Q: A tyrosine sits on a helix at this site, with a methionine and several arginines nearby. The target is an IrrE N-terminal-like domain-containing protein from Actinomycetes, and the binder is a 79-residue minibinder.

Target: MGGRMMTHAYNRKAATARLSPDPVCARVPESAGEPYSPLERAEQLGLHVRYAELSDSWAWWVPSRRLILLANRLTAVQERCALAHEVEHAHRGDVDCRAVEHPAAHIWGRRQESRADEAAARRLISTAALEAAMRWADSYEEAAQELQVTEHMLRVRLRLHRRDLECLDTLRIAG

Starting binder: MKDRKYFSKQLMKIIDKYEDRDDGVPKTLEKILFAVLKENWPKSIKILKKLIDEVEDDEELSKALKKILKEVKETNKNQ

A model of the two together, with the target as the first chain:
Amino acid sequence: MGGRMMTHAYNRKAATARLSPDPVCARVPESAGEPYSPLERAEQLGLHVRYAELSDSWAWWVPSRRLILLANRLTAVQERCALAHEVEHAHRGDVDCRAVEHPAAHIWGRRQESRADEAAARRLISTAALEAAMRWADSYEEAAQELQVTEHMLRVRLRLHRRDLECLDTLRIAG
Amino acid sequence: MKDRKYFSKQLMKIIDKYEDRDDGVPKTLEKILFAVLKENWPKSIKILKKLIDEVEDDEELSKALKKILKEVKETNKNQ
């Protein structure tokens, strides 16, 4: 039985398993017009990035070695998203919840994956870029291609965008 | 006010809930979303009506789509 710590990157589980939205409107830093580079951030965090033959996943975060493994079969867009996701695990200090013998470990694992996806999506896709791509495109595929992300990462970013808009509406009503 | 942002939010919630269906429904929901995003209300109404007919056997989805259709038509009266 193989331990697969790193299928987290692009598990297409149902969105209903995502954690509750943050009740406070989080303003995550957006790039200042320059494209986000997950590789540059990995270097800034002192992470080692290597390629490997990974049959069951796109990427692995190996905390004990400060190591991110990327599958050597990915397209450039898939690699960009997978690396961005794993960098967020590294930044947050996430652990493999499947190795933890605890009744709530599966919930903790989903929470870690959701949080990593959300952080990566915000860094990969600015609000301005998202709005422009969605106005221009006729499909998720076209929008994702324009934004140079996978459709999964685009959907994550859209859920965040919806949550942000709902939070802003609440603040305007309260004000 | 029920505008493009209101309707796109409602549609995205439905899309998220039904994204794992392995038939044509998720793709059709996507088409409705992009019609709404371009404020093409006649196209959004046309596709909504077709989808509602196709998913009558799913009461929860059909009810949600009928609510959206009713609201879009009310917002765009005299179409």

How do they meet?

A: The binder's first helix lies along target Leu158, Arg159 and Arg162, while its second covers Met134 through that tyrosine, Tyr140. All structures and outcomes here are model predictions, plausible but untested by experiment.

Q: Each round alters the parent sequence, the best binder so far. What would you expect from Glu30Asp with Lys46Glu?

A: Much weaker binding, probably. Glu30, in the second helix, rests against target Ser139 and Tyr140 and hydrogen-bonds to the tyrosine's backbone. The shorter Asp loses that bond and pairs with target Arg155 as the binder shifts. Position 46 makes no lasting contact either way, so Asp30 is the likelier cause, though it isn't tested alone.

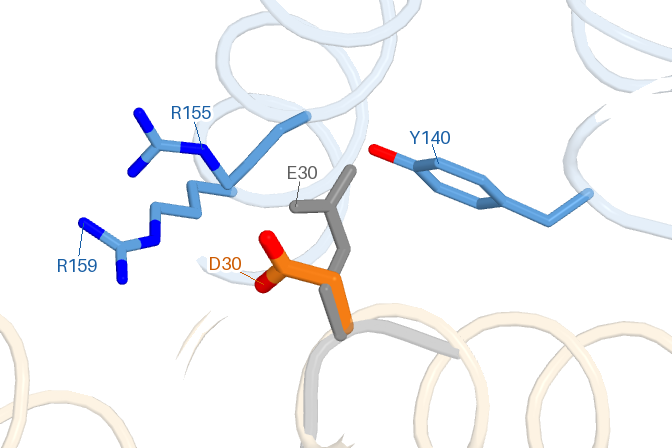
Glu30Asp near target Tyr140 and Arg155, with the old binder overlaid on the new pose, the old side chain gray, the new one orange and target residues blue. Dashes in these pictures mark polar contacts in a single prediction; the text follows the consensus of the predictions, so the two can differ.

Q: Is Asp16Gln bad news for binding?

A: No, the prediction is neutral. Asp16, in the first helix, forms salt bridges with target Arg159 and Arg162. Gln still lies against Arg159 and hydrogen-bonds to Arg162, while binder Glu19 switches from Arg155 to Arg159, perhaps compensating for the lost charge. The parent sequence keeps Asp16.

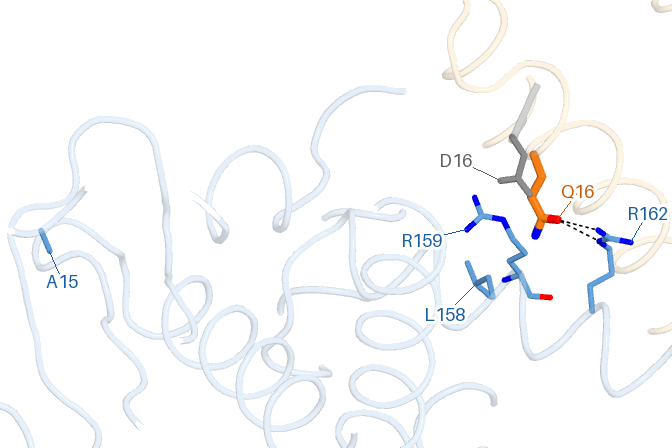
Asp16Gln beside target Arg159 and Arg162.

Q: Is binding impaired by Arg4Tyr with Glu30Lys?

A: Yes, severely, in the prediction. Binder Arg4 sits near target Arg135 and Glu30 against Tyr140, but the variant has no reliable placement. Lys30 might be repelled by nearby target Arg155, though neither substitution can be blamed individually.

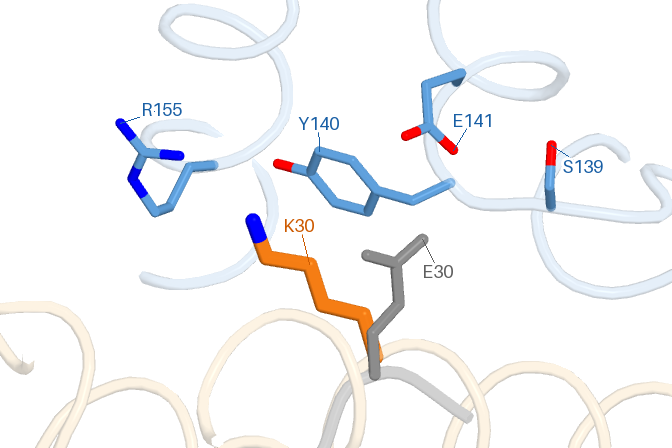
Glu30Lys near target Tyr140, Glu141 and Arg155.

Q: Would Glu19Phe disrupt binding?

A: Yes, the model suggests major disruption. Glu19, in the loop after the first helix, makes a salt bridge with target Arg155. Phe cannot form that bridge and adds a bulky ring. With no trustworthy pose, the cause stays uncertain.

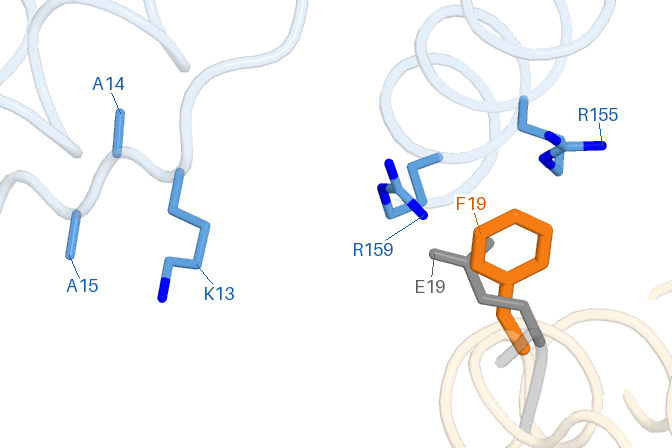
Glu19Phe near target Arg155 and Arg159.

Q: After Glu30Gln, does the binder hold the target more or less avidly?

A: More avidly, the model suggests. Gln gives up contact with target Ser139 but keeps the packing and backbone hydrogen bond at Tyr140, and binder Leu37 gains a backbone bond to target Arg135. Gln has Glu's reach without its charge, which may suit a spot near target Glu141 and Glu151. It enters the parent sequence.

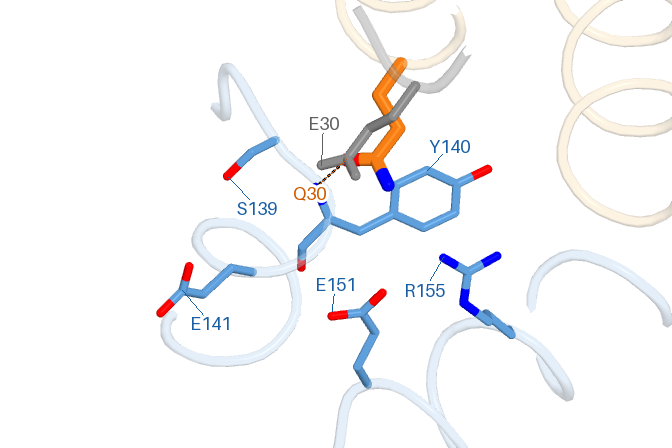
Glu30Gln beside target Ser139, Tyr140, Glu141 and Glu151.

Q: What would you expect from Met12Glu with Leu37Asp?

A: Expect much weaker binding. Met12, in the first helix, touches target Leu158, and Leu37, in the second, touches Met134. In a shifted pose, Glu12 pairs with target Arg159 and Arg162, while Asp37 bonds to Tyr140 and Arg162. The new salt bridges apparently cannot replace the two hydrophobic contacts.

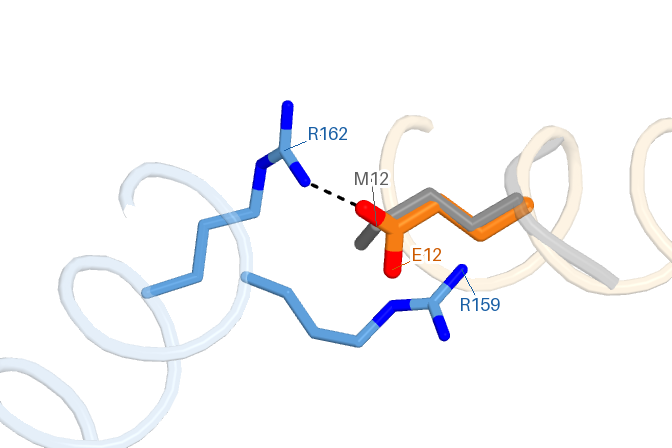
Met12Glu beside target Arg159 and Arg162, with the old binder overlaid on the new pose.

Q: Is Glu19Val bad news?

A: No, predicted binding is about level. Val loses the salt bridge to target Arg155 but still leans on that residue. The charge therefore seems dispensable, which points to size or shape as the trouble with Phe. Glu19 stays.

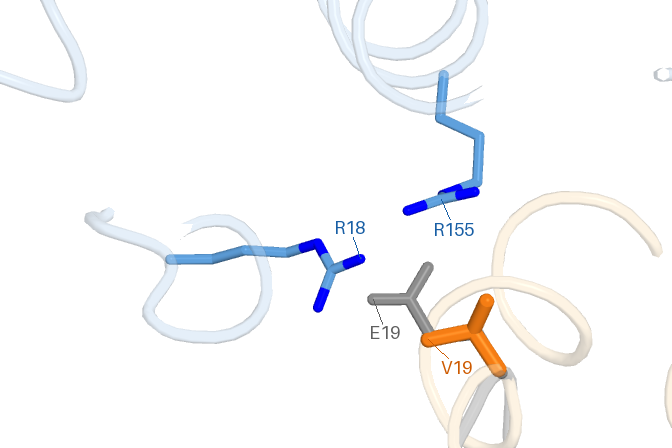
Glu19Val near target Arg18 and Arg155, with the old binder overlaid on the new pose.

Q: Is binding impaired by Phe34Tyr?

A: Yes, it is predicted to fall sharply. Phe34, in the second helix, nestles against target Met134 and the stretch from Ala137 to Tyr140. With Tyr, the binder adopts a different pose, and the ring touches target Val95 instead. The original niche may have no room or bonding partner for a hydroxyl.

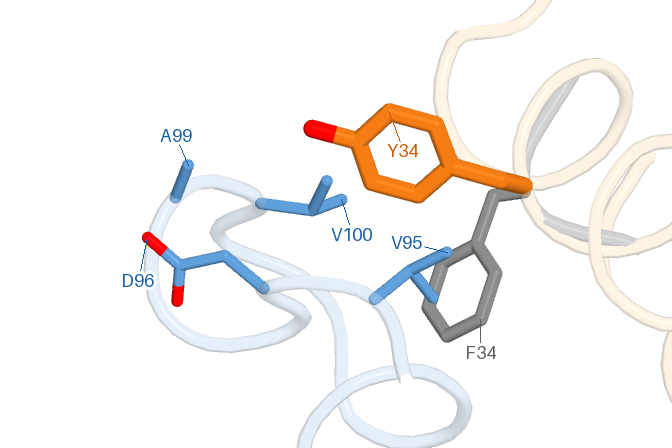
Phe34Tyr near target Val95 and Asp96, with the old binder overlaid on the new pose.

Q: Would Lys38Arg disrupt binding?

A: Yes, modelled binding weakens. Lys38, in the second helix, pairs with target Asp138 and hydrogen-bonds to the backbone of Ala137. Arg keeps both and adds backbone bonds to Arg135 and Trp136. However, binder Met12 leaves target Leu158, and Leu37 loses its backbone bond, so accommodating the larger group may cost contacts elsewhere.

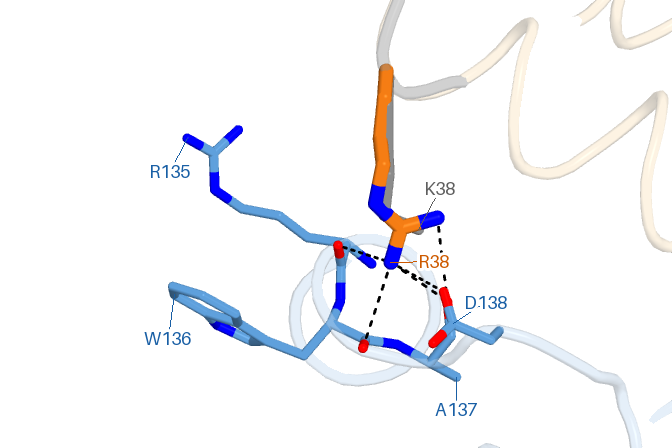
Lys38Arg beside target Arg135 through Asp138, with the old binder overlaid on the new pose.

Q: After Leu33Ile, is binding more or less avid?

A: Far less avid, by prediction. Leu33, in the second helix, presses against target Tyr140, whereas Ile makes no persistent target contact. Ile is equally large but branches closer to the backbone, which probably leaves it short of the ring.

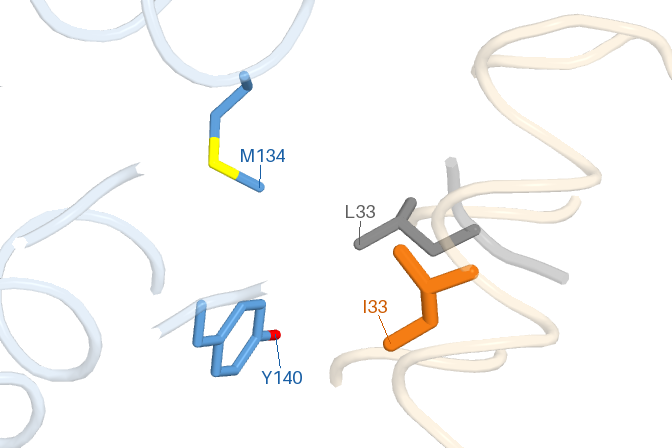
Leu33Ile near target Met134 and Tyr140.

Q: What would you expect from Lys38Glu?

A: Much weaker binding, most likely, and no dependable pose emerges. Glu cannot donate Lys's hydrogen bond to the backbone of target Ala137, and it would presumably repel Asp138.

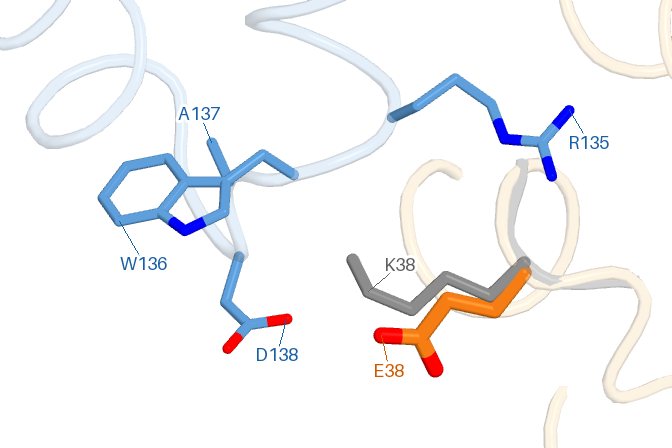
Lys38Glu near target Ala137 and Asp138, with the variant overlaid on the earlier pose.

Q: Is Lys13Arg with Phe34Leu bad news?

A: No, predicted binding rises. Arg13, in the first helix, lies against target Arg162 as Lys does, despite their like charges, and adds a salt bridge to Glu166. Leu34 retains target Met134, Asp138 and Ser139 but releases Ala137 and Tyr140. Binder Gln30 also loses its backbone bond to Tyr140, so that bond seems optional. Both substitutions join the parent sequence, and their contributions cannot be separated.

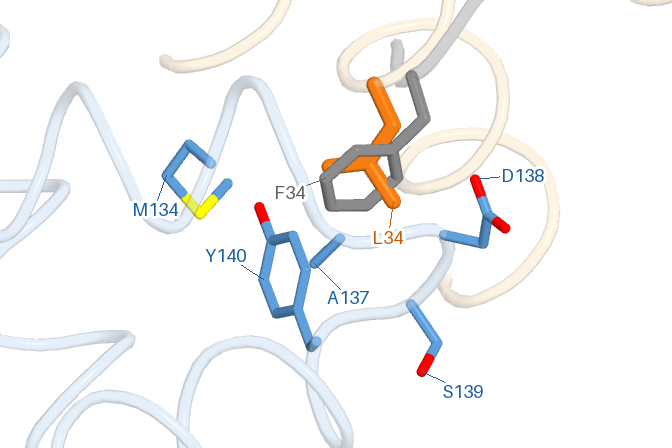
Phe34Leu among target Met134, Ala137, Asp138, Ser139 and Tyr140.

Q: Is binding impaired by Leu37Phe?

A: Not at all; the model shows it enhanced. Leu37 touches target Met134 and bonds through its backbone to Arg135, while Phe spreads across Glu131, Met134 and Arg135. Binder Met12 also gains target His161, Leu33 gains Met134, and Leu34 regains Ala137. The broad ring seems to tighten the whole patch, and it is carried forward.

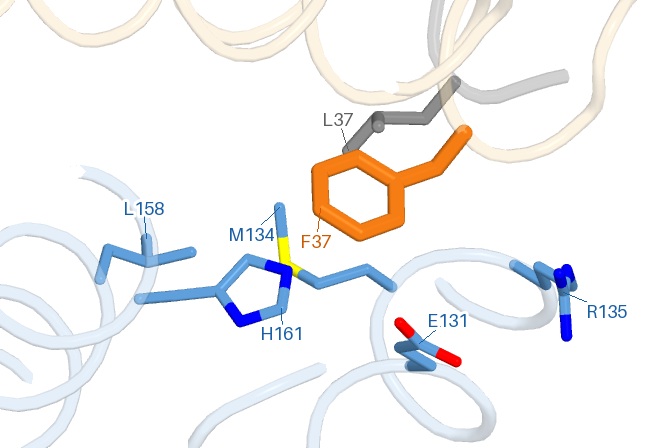
Leu37Phe against target Glu131, Met134 and Arg135.

Q: Would Phe37Tyr disrupt binding?

A: No, modelled binding looks undisturbed. Tyr covers the same target residues, Glu131, Met134 and Arg135. This position apparently has room for a hydroxyl, unlike position 34, but gains nothing from it. Phe37 remains.

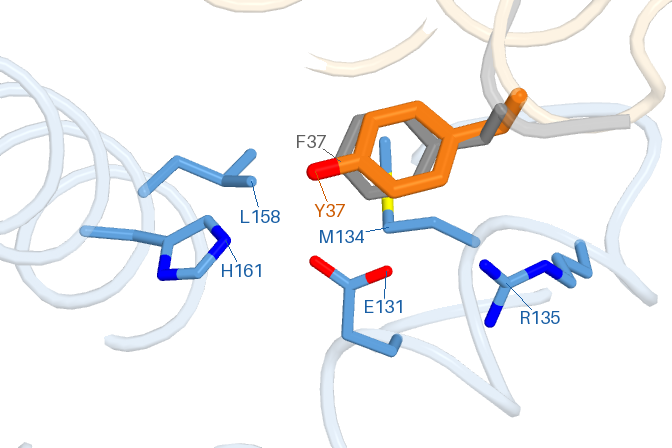
Phe37Tyr against target Glu131, Met134 and Arg135.

Q: After Arg4Gln, is binding more or less avid?

A: Apparently neither, as predicted binding hardly changes. Arg4, early in the first helix, sits near the like charge of target Arg135, and Gln has no stable contact. Any repulsion seems minor, and Arg4 stays.

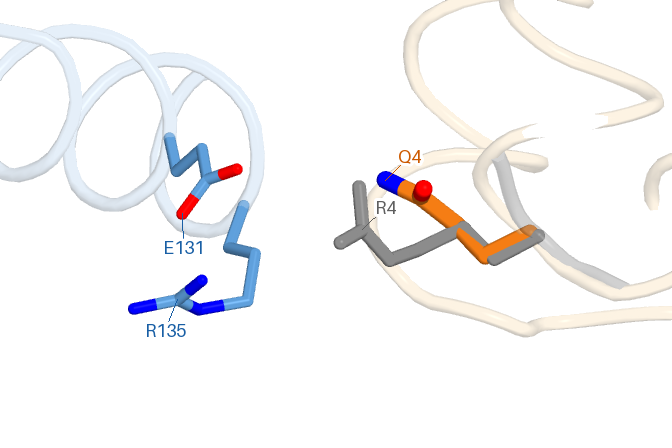
Arg4Gln near target Glu131 and Arg135.

Q: What would you expect from Leu33Lys with Phe37Leu?

A: Expect far weaker binding, with no convincing placement. Leu33 touches target Met134 and Tyr140, and Phe37 spans Glu131, Met134 and Arg135. Earlier parent sequences dock with Leu37, so putting a charge at hydrophobic position 33 is the likelier problem, although the smaller side chain at 37 may contribute.

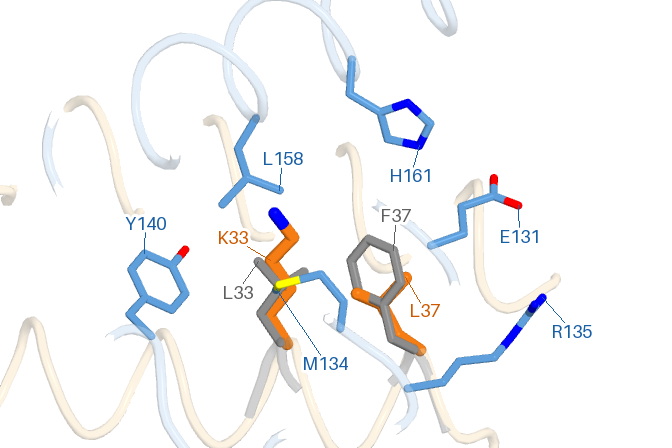
Leu33Lys and Phe37Leu near target Met134, Arg135 and Tyr140, with the variant overlaid on the earlier pose.

Q: Which design comes out best overall?

A: The one carrying Lys13Arg, Glu30Gln, Phe34Leu and Leu37Phe. It is predicted to bind far better than the starting binder, with a confidently modelled interface.

Final binder: MKDRKYFSKQLMRIIDKYEDRDDGVPKTLQKILLAVFKENWPKSIKILKKLIDEVEDDEELSKALKKILKEVKETNKNQ

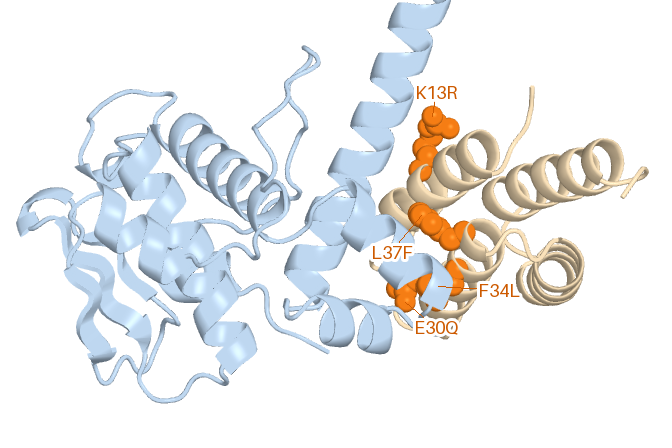
The whole final complex, with the target pale blue, the binder pale orange and side chains that differ from the start as orange spheres.

Q: What does this target want from a binder?

A: The predictions favor a closely fitted hydrophobic face over target Met134 and Tyr140. On the binder's second helix, that means Leu at 33, Leu or Phe at 34, and an aromatic ring at 37. They prefer neutral Gln at 30 beside the tyrosine, and Lys at 38 to meet target Asp138 and the adjoining backbone.

On the first helix, the favored design sets Met12 against target Leu158, His161 and Arg162. Around it, binder Lys9, Arg13 and Asp16 pair with target Asp169, Glu166 and Arg159 respectively. The charges at binder positions 4, 16 and 19 each look replaceable.

The predictions argue against Ile at 33, Tyr at 34, Phe at 19, and either Glu or Arg at 38. On weaker evidence from paired substitutions, they also disfavor Asp or Lys at 30 and charges at 12, 33 or 37.